# Shaping a nanobody against a fungal copper chaperone

Our target was the cytochrome c oxidase copper chaperone from Agaricomycotina, with this sequence: MSVVAKASAPAAESCPMPAKNSLNPQGLKPCCACPQTKSERDDCFLRYDPSEAPSKCANVLQKHIACMRSYGFEV

Our starting binder was this nanobody: QVQLVESGGGLVQAGGSLRLSCAASGITSGIDAMGWYRQAPGKERELVAGINEGGDKTYYADSVKGRFTISRDNAKNTVYLQMNSLKPEDTAVYYCAAIDPLRPGYAYWGQGTQVTVSS

Here is the predicted structure of the unmutated complex.
């Protein structure tokens, strides 16, 4: 009856550390990278429901995504 | 895979207190901001409180400011909501949400815990 959402979405659930990318030689974890853009994203996201936040906060979200990508993260 | 499990809900009289907990498991990349949301019967889900990854910035709905306190323990991957001076209008299912650092627009959700405040 109750459907378990995304029980078999394997690739997104086990994102590896980007150890083979010279863009992140310190091995920063995703939660620790890009603190400034993360803070700007959080200041906006926590004003909205998570279903609305990506659209309402698109500019700050894209800045954070760009910063994460500069470290080689596949976001 | 990341799972969020809420606990601490229940029935309490007006003026009382409850402390909700939300434990995250299956963490491989960390967790960004976390928050508490609630949905009363027949109403849309609303933000109650949020807290950033470091725990140094908190956000509250006007309706709960001064009564509710959000905090987090990153060593346990757990977020808490201390709810004081509870009112019947706080009756709702309370949901925990957490942002995936590798999917920055995506939030994981818990299954919710019922809080009922009787007058």
């Amino acid at each position: 009856m109750s459907v378990v959402a995304k029980a078999s979405a394997p690739a997104a659930e086990s994102c590896p550390m980007p150890a083979k990318n010279s863009l992140n030689p310190q091995g920063l974890k995703p939660c620790c990278a890009c603190p400034q853009t993360k803070s700007e994203r959080d200041d906006c996201f926590l004003r909205y429901d998570p279903s609305e936040a990506p659209s309402k906060c698109a500019n700050v979200l894209q800045k954070h995504i760009a910063c994460m990508r500069s470290y080689g993260f596949e976001v | 895979q990341v799972q969020l499990v809420e606990s601490g809900g229940g029935l309490v009289q007006a003026g009382g207190s409850l402390r909700l907990s939300c434990a995250a498991s299956g963490i491989t990349s960390g967790i960004d901001a976390m928050g508490w949301y609630r949905q009363a019967p027949g109403k849309e889900r609303e933000l109650v409180a949020g807290i950033n990854e470091g725990g140094d910035k908190t956000y509250y709905a006007d309706s709960v400011k001064g009564r509710f306190t959000i905090s987090r323990d990153n060593a346990k991957n757990t977020v808490y909501l201390q709810m004081n001076s509870l009112k019947p209008e706080d009756t709702a299912v309370y949901y925990c949400a957490a942002i995936d650092p590798l999917r920055p627009g995506y939030a994981y959700w818990g299954q919710g815990t019922q809080v009922t405040v009787s007058s």

We numbered both chains sequentially, without an antibody numbering scheme. Every structure was predicted, and every verdict on binding came from scoring those predicted interfaces rather than from measurement.

The site was mostly helical. On the target, one stretch presented K38, S39, R41, D42 and D43, followed by the hydrophobic F45 and L46 and a loop carrying D49 and P50. Target P30, H64, I65, F73 and V75 offered further packing surface. The nanobody met the charged stretch with CDR1 and CDR2, laid CDR3 across the hydrophobic residues, and brought its framework against the P50 loop.

Each mutant was made from the incumbent, the best design up to that point, and compared with it.

## D32H + R103Y

Binder D32, in CDR1, formed salt bridges with target K38 and R41, while R103, in CDR3, had no consistent partner. With D32H + R103Y, the binder was predicted to bind worse. No reliable pose emerged. Removing a negative charge from beside basic residues was a plausible cause, but we could not separate the changes.

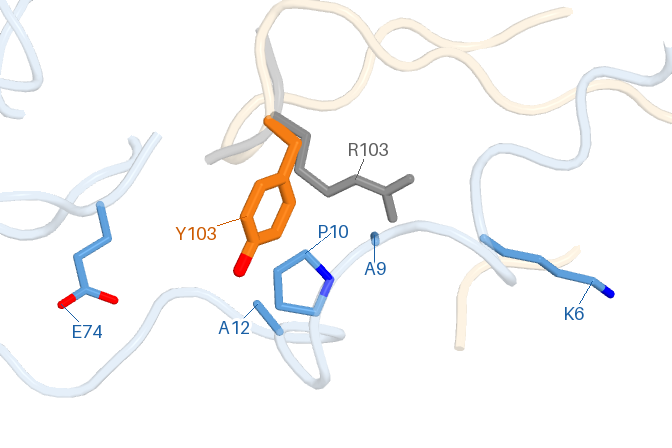
R103Y near target A9, P10 and E74, with the old side chain gray, the new one orange and target residues blue. Each close-up shows one of several predicted models, with close polar atoms joined by dashes; the text counts only contacts that most of the models share.

## I99V + L102H

In CDR3, I99 rested on target R41 and F45, and L102 on target P30 and F73. Binding with I99V + L102H was likely to be poorer. The model could not place this mutant with confidence. Shortening one hydrophobic side chain and making another polar may each have cost packing.

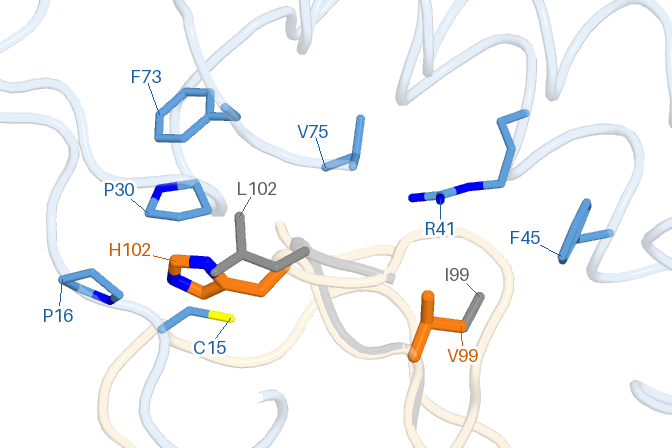
I99V + L102H laid onto the earlier design's pose, with target P30, R41, F45 and F73.

## P101Y

Binder P101, also in CDR3, lay against target P30. With P101Y, predicted binding went down. The tyrosine reached target C31 as well as P30, but binder I99 lost target R41, L102 lost F73, and D32 came near the like-charged target D42. The bulky ring apparently unsettled its neighbours.

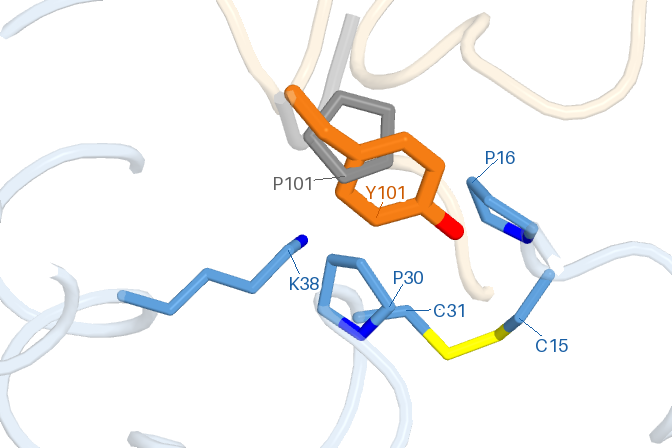
P101Y beside target P30, C31 and K38.

## P101M + P104W

Besides P101 on target P30, this mutant replaced P104, which packed against target H64, I65 and V75 and hydrogen-bonded to R41 through its backbone. Our model suggested that P101M + P104W hindered recognition. It offered no dependable pose. Exchanging both prolines for larger residues may have loosened or crowded CDR3.

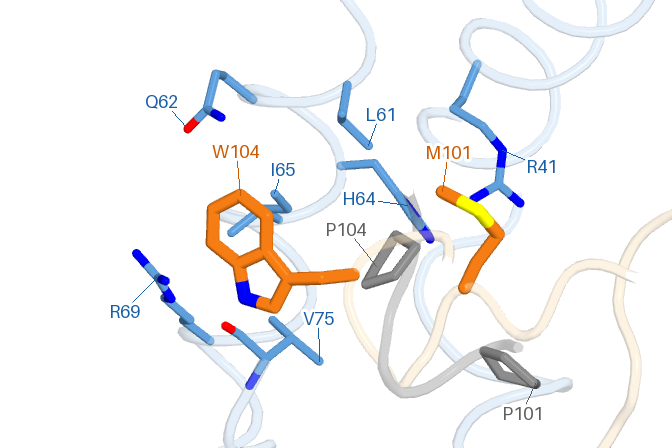
P101M + P104W laid onto the earlier design's pose, with target R41, H64, I65 and V75.

## G105K

G105, in CDR3, only grazed target F45, P54 and L61. With G105K, the binder was expected to bind about equally well. The lysine packed on target I65 and binder E53 paired with target K38, but binder Y59 lost its hydrogen bond to target D43. Gains and losses seemed to cancel, and we kept the starting design.

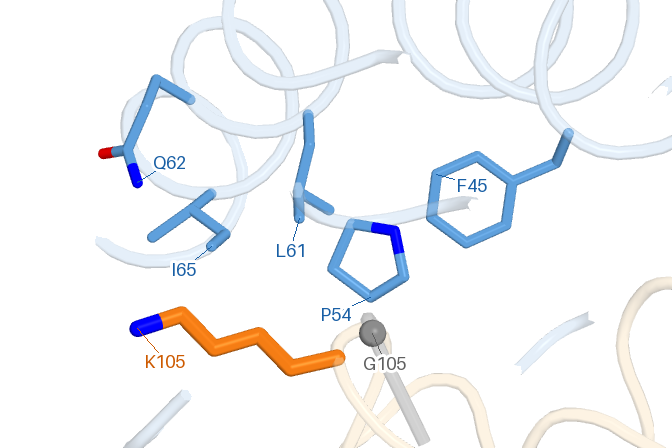
G105K among target F45, P54, L61 and I65.

## Y106W

Y106, in CDR3, had no lasting contact with the target. Binding with Y106W was likely to be poorer. The pose became uncertain, which the contacts did not explain.

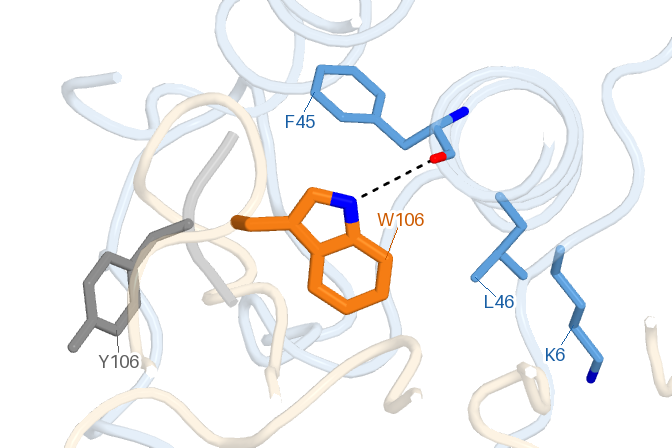
Y106W with target K6, F45 and L46.

## P101S

This change put serine in place of the CDR3 proline that sat on target P30. With P101S, predicted binding stayed about level. Serine kept that contact, while binder E53 gained a salt bridge to target K38 and I99 lost target R41. Small size seemed to matter more here than the proline ring. The incumbent stayed.

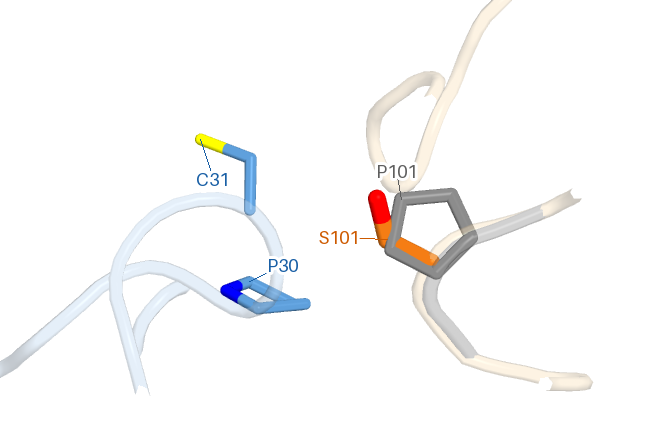
P101S next to target P30 and C31.

## G30L

Binder G30, in CDR1, made no regular contact with the target. Our model suggested that G30L impaired recognition. Without a trustworthy pose we could only speculate, but glycine allows backbone shapes that leucine resists, and the loop may have needed one.

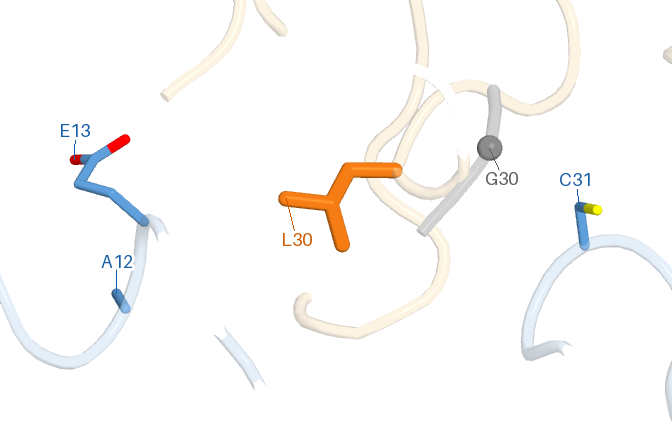
G30L laid onto the earlier design's pose, with target A12, E13 and C31.

## I99L

I99, in CDR3, packed against target R41 and F45. With I99L, the binder was predicted to bind better. Leucine kept the same partners, and the pose shifted. Because leucine branches farther from the backbone, it may have fitted that surface more comfortably. This mutant became the incumbent.

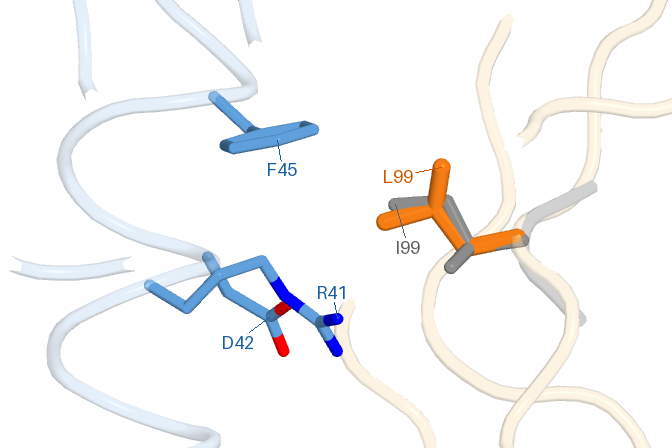
I99L against target R41, D42 and F45.

## D32G + L102S

Binder D32 paired with target K38 and R41, and L102 covered target P30 and F73. Binding with D32G + L102S was likely to be far poorer. Glycine had no stable contact and serine merely brushed the target. In the shifted pose, binder P104 also lost its backbone hydrogen bond to target R41. Salt bridges and hydrophobic packing had gone together, so we could not divide the blame.

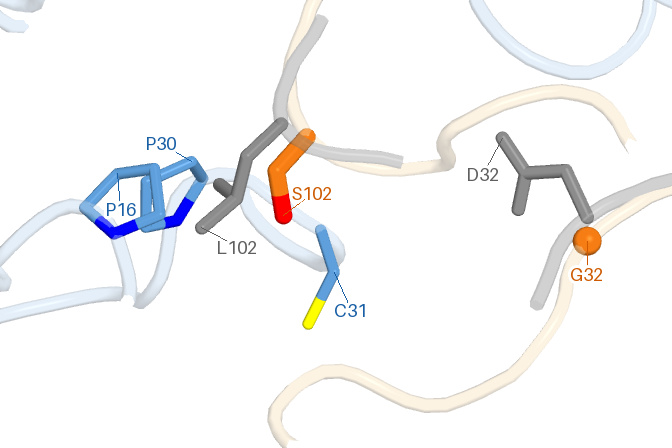
D32G + L102S, with the old binder laid onto the new pose, near target P16, P30 and C31.

## N52K + L99Y

N52, in CDR2, scarcely reached target D42, and L99 lay on target R41 and F45. With N52K + L99Y, predicted binding went up sharply. The pose moved. K52 hydrogen-bonded to target S39, including its backbone, packed along D42 and D43, and formed a salt bridge with D43 as binder K57 gave up its own. Y99 spanned target F45 and P50, and binder A33 settled on target L46.

A long, positive side chain suited the acidic patch, and an aromatic ring suited phenylalanine and proline, so either change could have contributed. We carried both forward as the new incumbent.

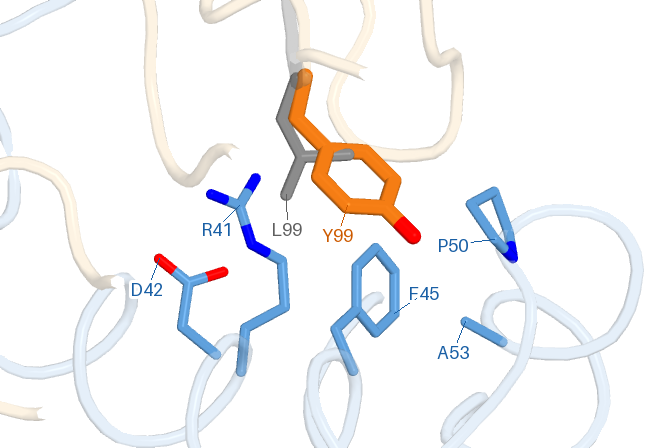
L99Y with target R41, F45, P50 and A53.

## Y99G

Binder Y99 lay across target F45 and P50. Our model suggested that Y99G severely hindered recognition. It found no convincing pose, presumably because removing the side chain left that hydrophobic patch uncovered.

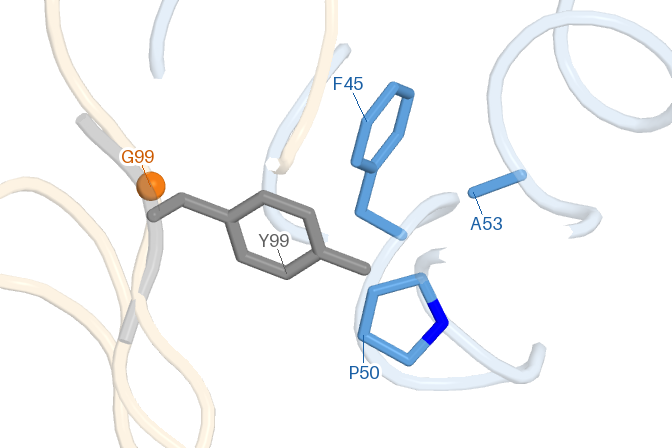
Y99G facing target F45, P50 and A53.

## S29Y + D32S

In the incumbent's CDR1, S29 touched target P30, and D32 held its salt bridges to target K38 and R41. With S29Y + D32S, the binder was expected to bind much worse. The tyrosine packed on target K29, P30 and C31, and the serine hydrogen-bonded to target R41 and D42, but binder L102 lost target F73. Neutral hydrogen bonds may have been a poor substitute for charge pairing, or the new ring may have displaced CDR3.

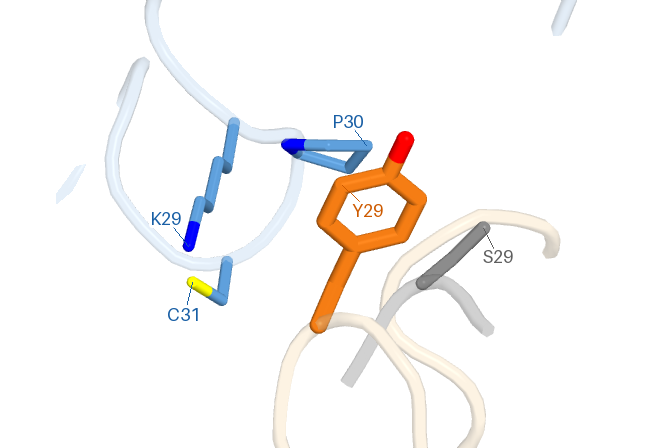
S29Y beside target K29, P30 and C31.

## Y99F

This change removed only the hydroxyl from binder Y99, whose ring rested on target F45 and P50. Binding with Y99F was likely to be far poorer. Phenylalanine kept both partners, though binder K52 stopped packing on target D43. The hydroxyl appeared to matter, yet we had seen no hydrogen bond from it to the target, and the contacts did not account for so large a drop.

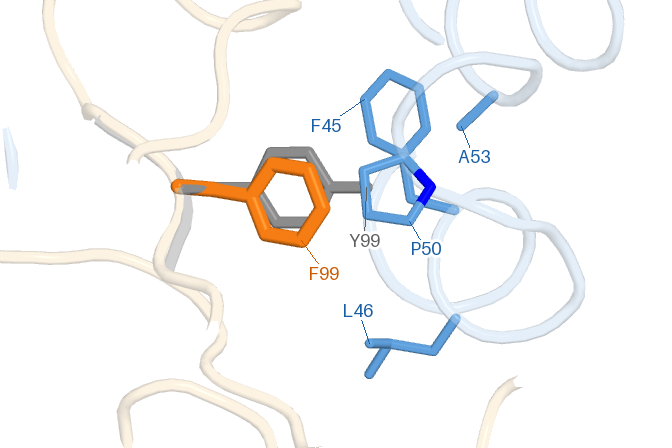
Y99F among target F45, L46, P50 and A53.

## G50N + Y99K

Binder G50, in CDR2, made only glancing contact with target L46, while Y99 covered target F45 and P50. With G50N + Y99K, predicted binding fell steeply. The asparagine packed on target L46 and hydrogen-bonded to its backbone, but the lysine retained only F45. The pose shifted, and binder S29, D32 and A33 lost packing contacts. Losing the ring probably hurt, although the added bulk at binder position 50 may have too.

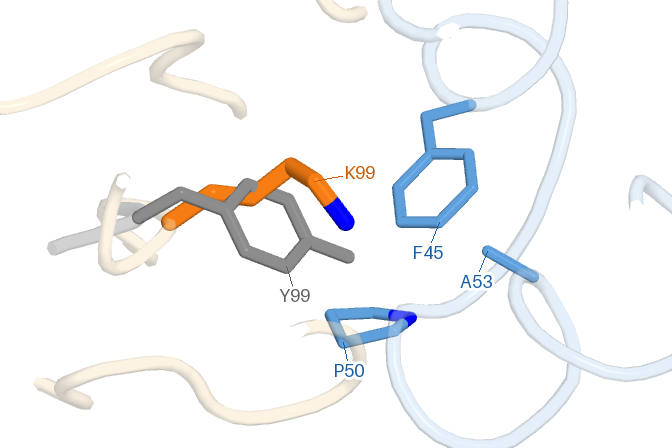
Y99K, with the old binder laid onto the new pose, near target F45, P50 and A53.

## Y99L + P101S

Y99 sat on target F45 and P50, and P101 now touched both target P30 and C31. Our model suggested that Y99L + P101S greatly weakened recognition. Serine kept the proline's partners, but leucine packed on target R41 and F45 without reaching P50, and binder K52 lost its packing on target D43. Since P101S had been tolerated in the starting design, losing the tyrosine was the likelier cause.

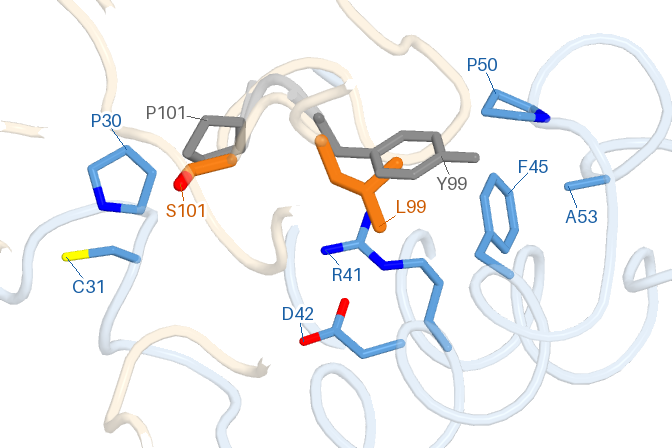
Y99L + P101S with target P30, C31, R41, F45 and P50.

## E53R

Binder E53, in CDR2, lay at the edge of the interface, just reaching target C31 and K38. With E53R, the binder was predicted to bind worse. Arginine packed on target C31, but neighbouring binder K52 no longer packed on target D43. A positive charge near target K38 may also have been unfavorable.

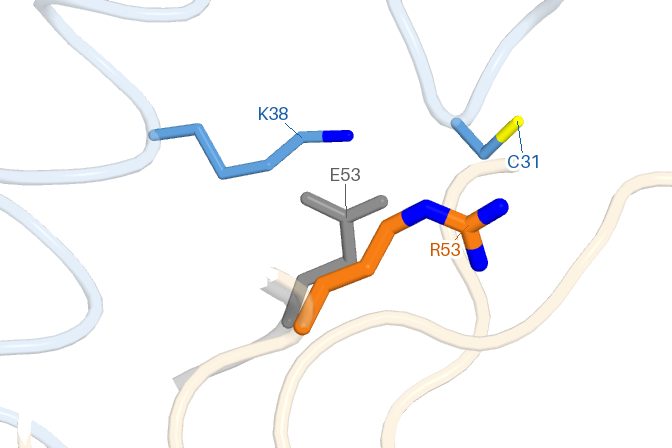
E53R near target C31 and K38.

## P104Q

P104, in CDR3, nestled against target H64, I65 and V75, with its backbone hydrogen-bonded to R41. Binding with P104Q was likely to be poorer. Glutamine still hydrogen-bonded to target R41 and packed on L61, I65 and V75, but lost H64, and binder S29 and D32 lost packing contacts too. A rigid, nonpolar ring probably suited this largely hydrophobic surface better than a flexible amide.

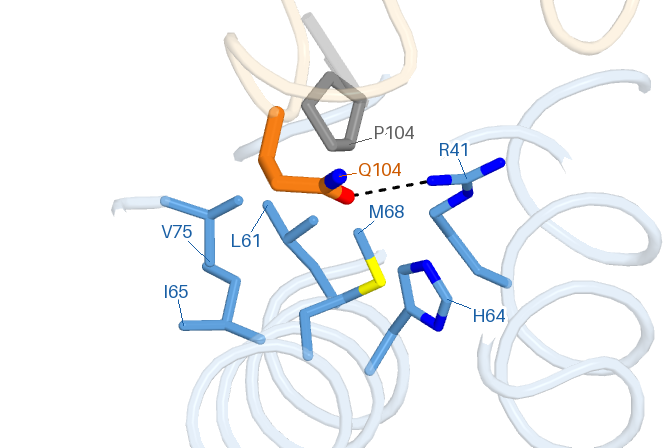
P104Q among target R41, L61, H64, I65 and V75.

## What this target wanted from a binder

The best design came from N52K + L99Y, and so differed from the start by N52K + I99Y: QVQLVESGGGLVQAGGSLRLSCAASGITSGIDAMGWYRQAPGKERELVAGIKEGGDKTYYADSVKGRFTISRDNAKNTVYLQMNSLKPEDTAVYYCAAYDPLRPGYAYWGQGTQVTVSS

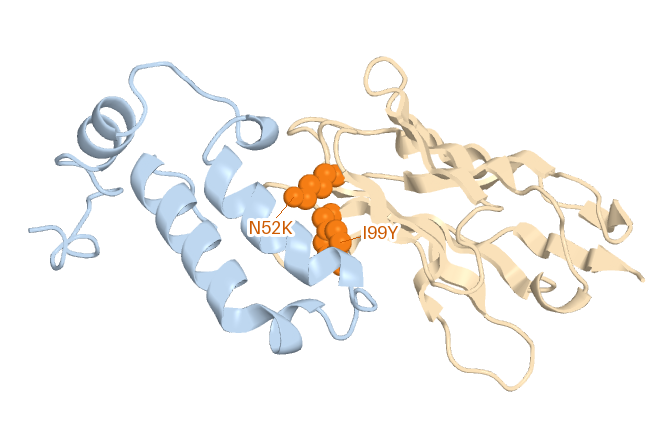
The whole final complex, with the target pale blue, the binder pale orange and the side chains that differ from the start as orange spheres.

It was predicted to bind far better than the starting nanobody, although its modelled interface was only moderately confident.

The predictions favored tyrosine at binder position 99, across target F45 and P50, where even phenylalanine fell well short. They favored charges that complemented the target's helix, with binder K52 at target S39 and D43, and binder D32 at target K38 and R41. Neither position was changed alone, so that advice rested on contacts and paired changes.

In the rest of CDR3, the predictions favored a small residue at 101, proline at 104 against target H64, I65 and V75, and probably leucine at 102 against target P30 and F73. Binder Y59 on target D43 and L46, and framework Y37, R45 and W109 around target D49 and P50, also carried the interface but were never varied.

The changes to avoid were added bulk at binder positions 30, 101 and 106, a positive charge at 53, and any of the tested replacements for Y99. New contacts at a changed residue were seldom enough to improve predicted binding when established contacts elsewhere gave way.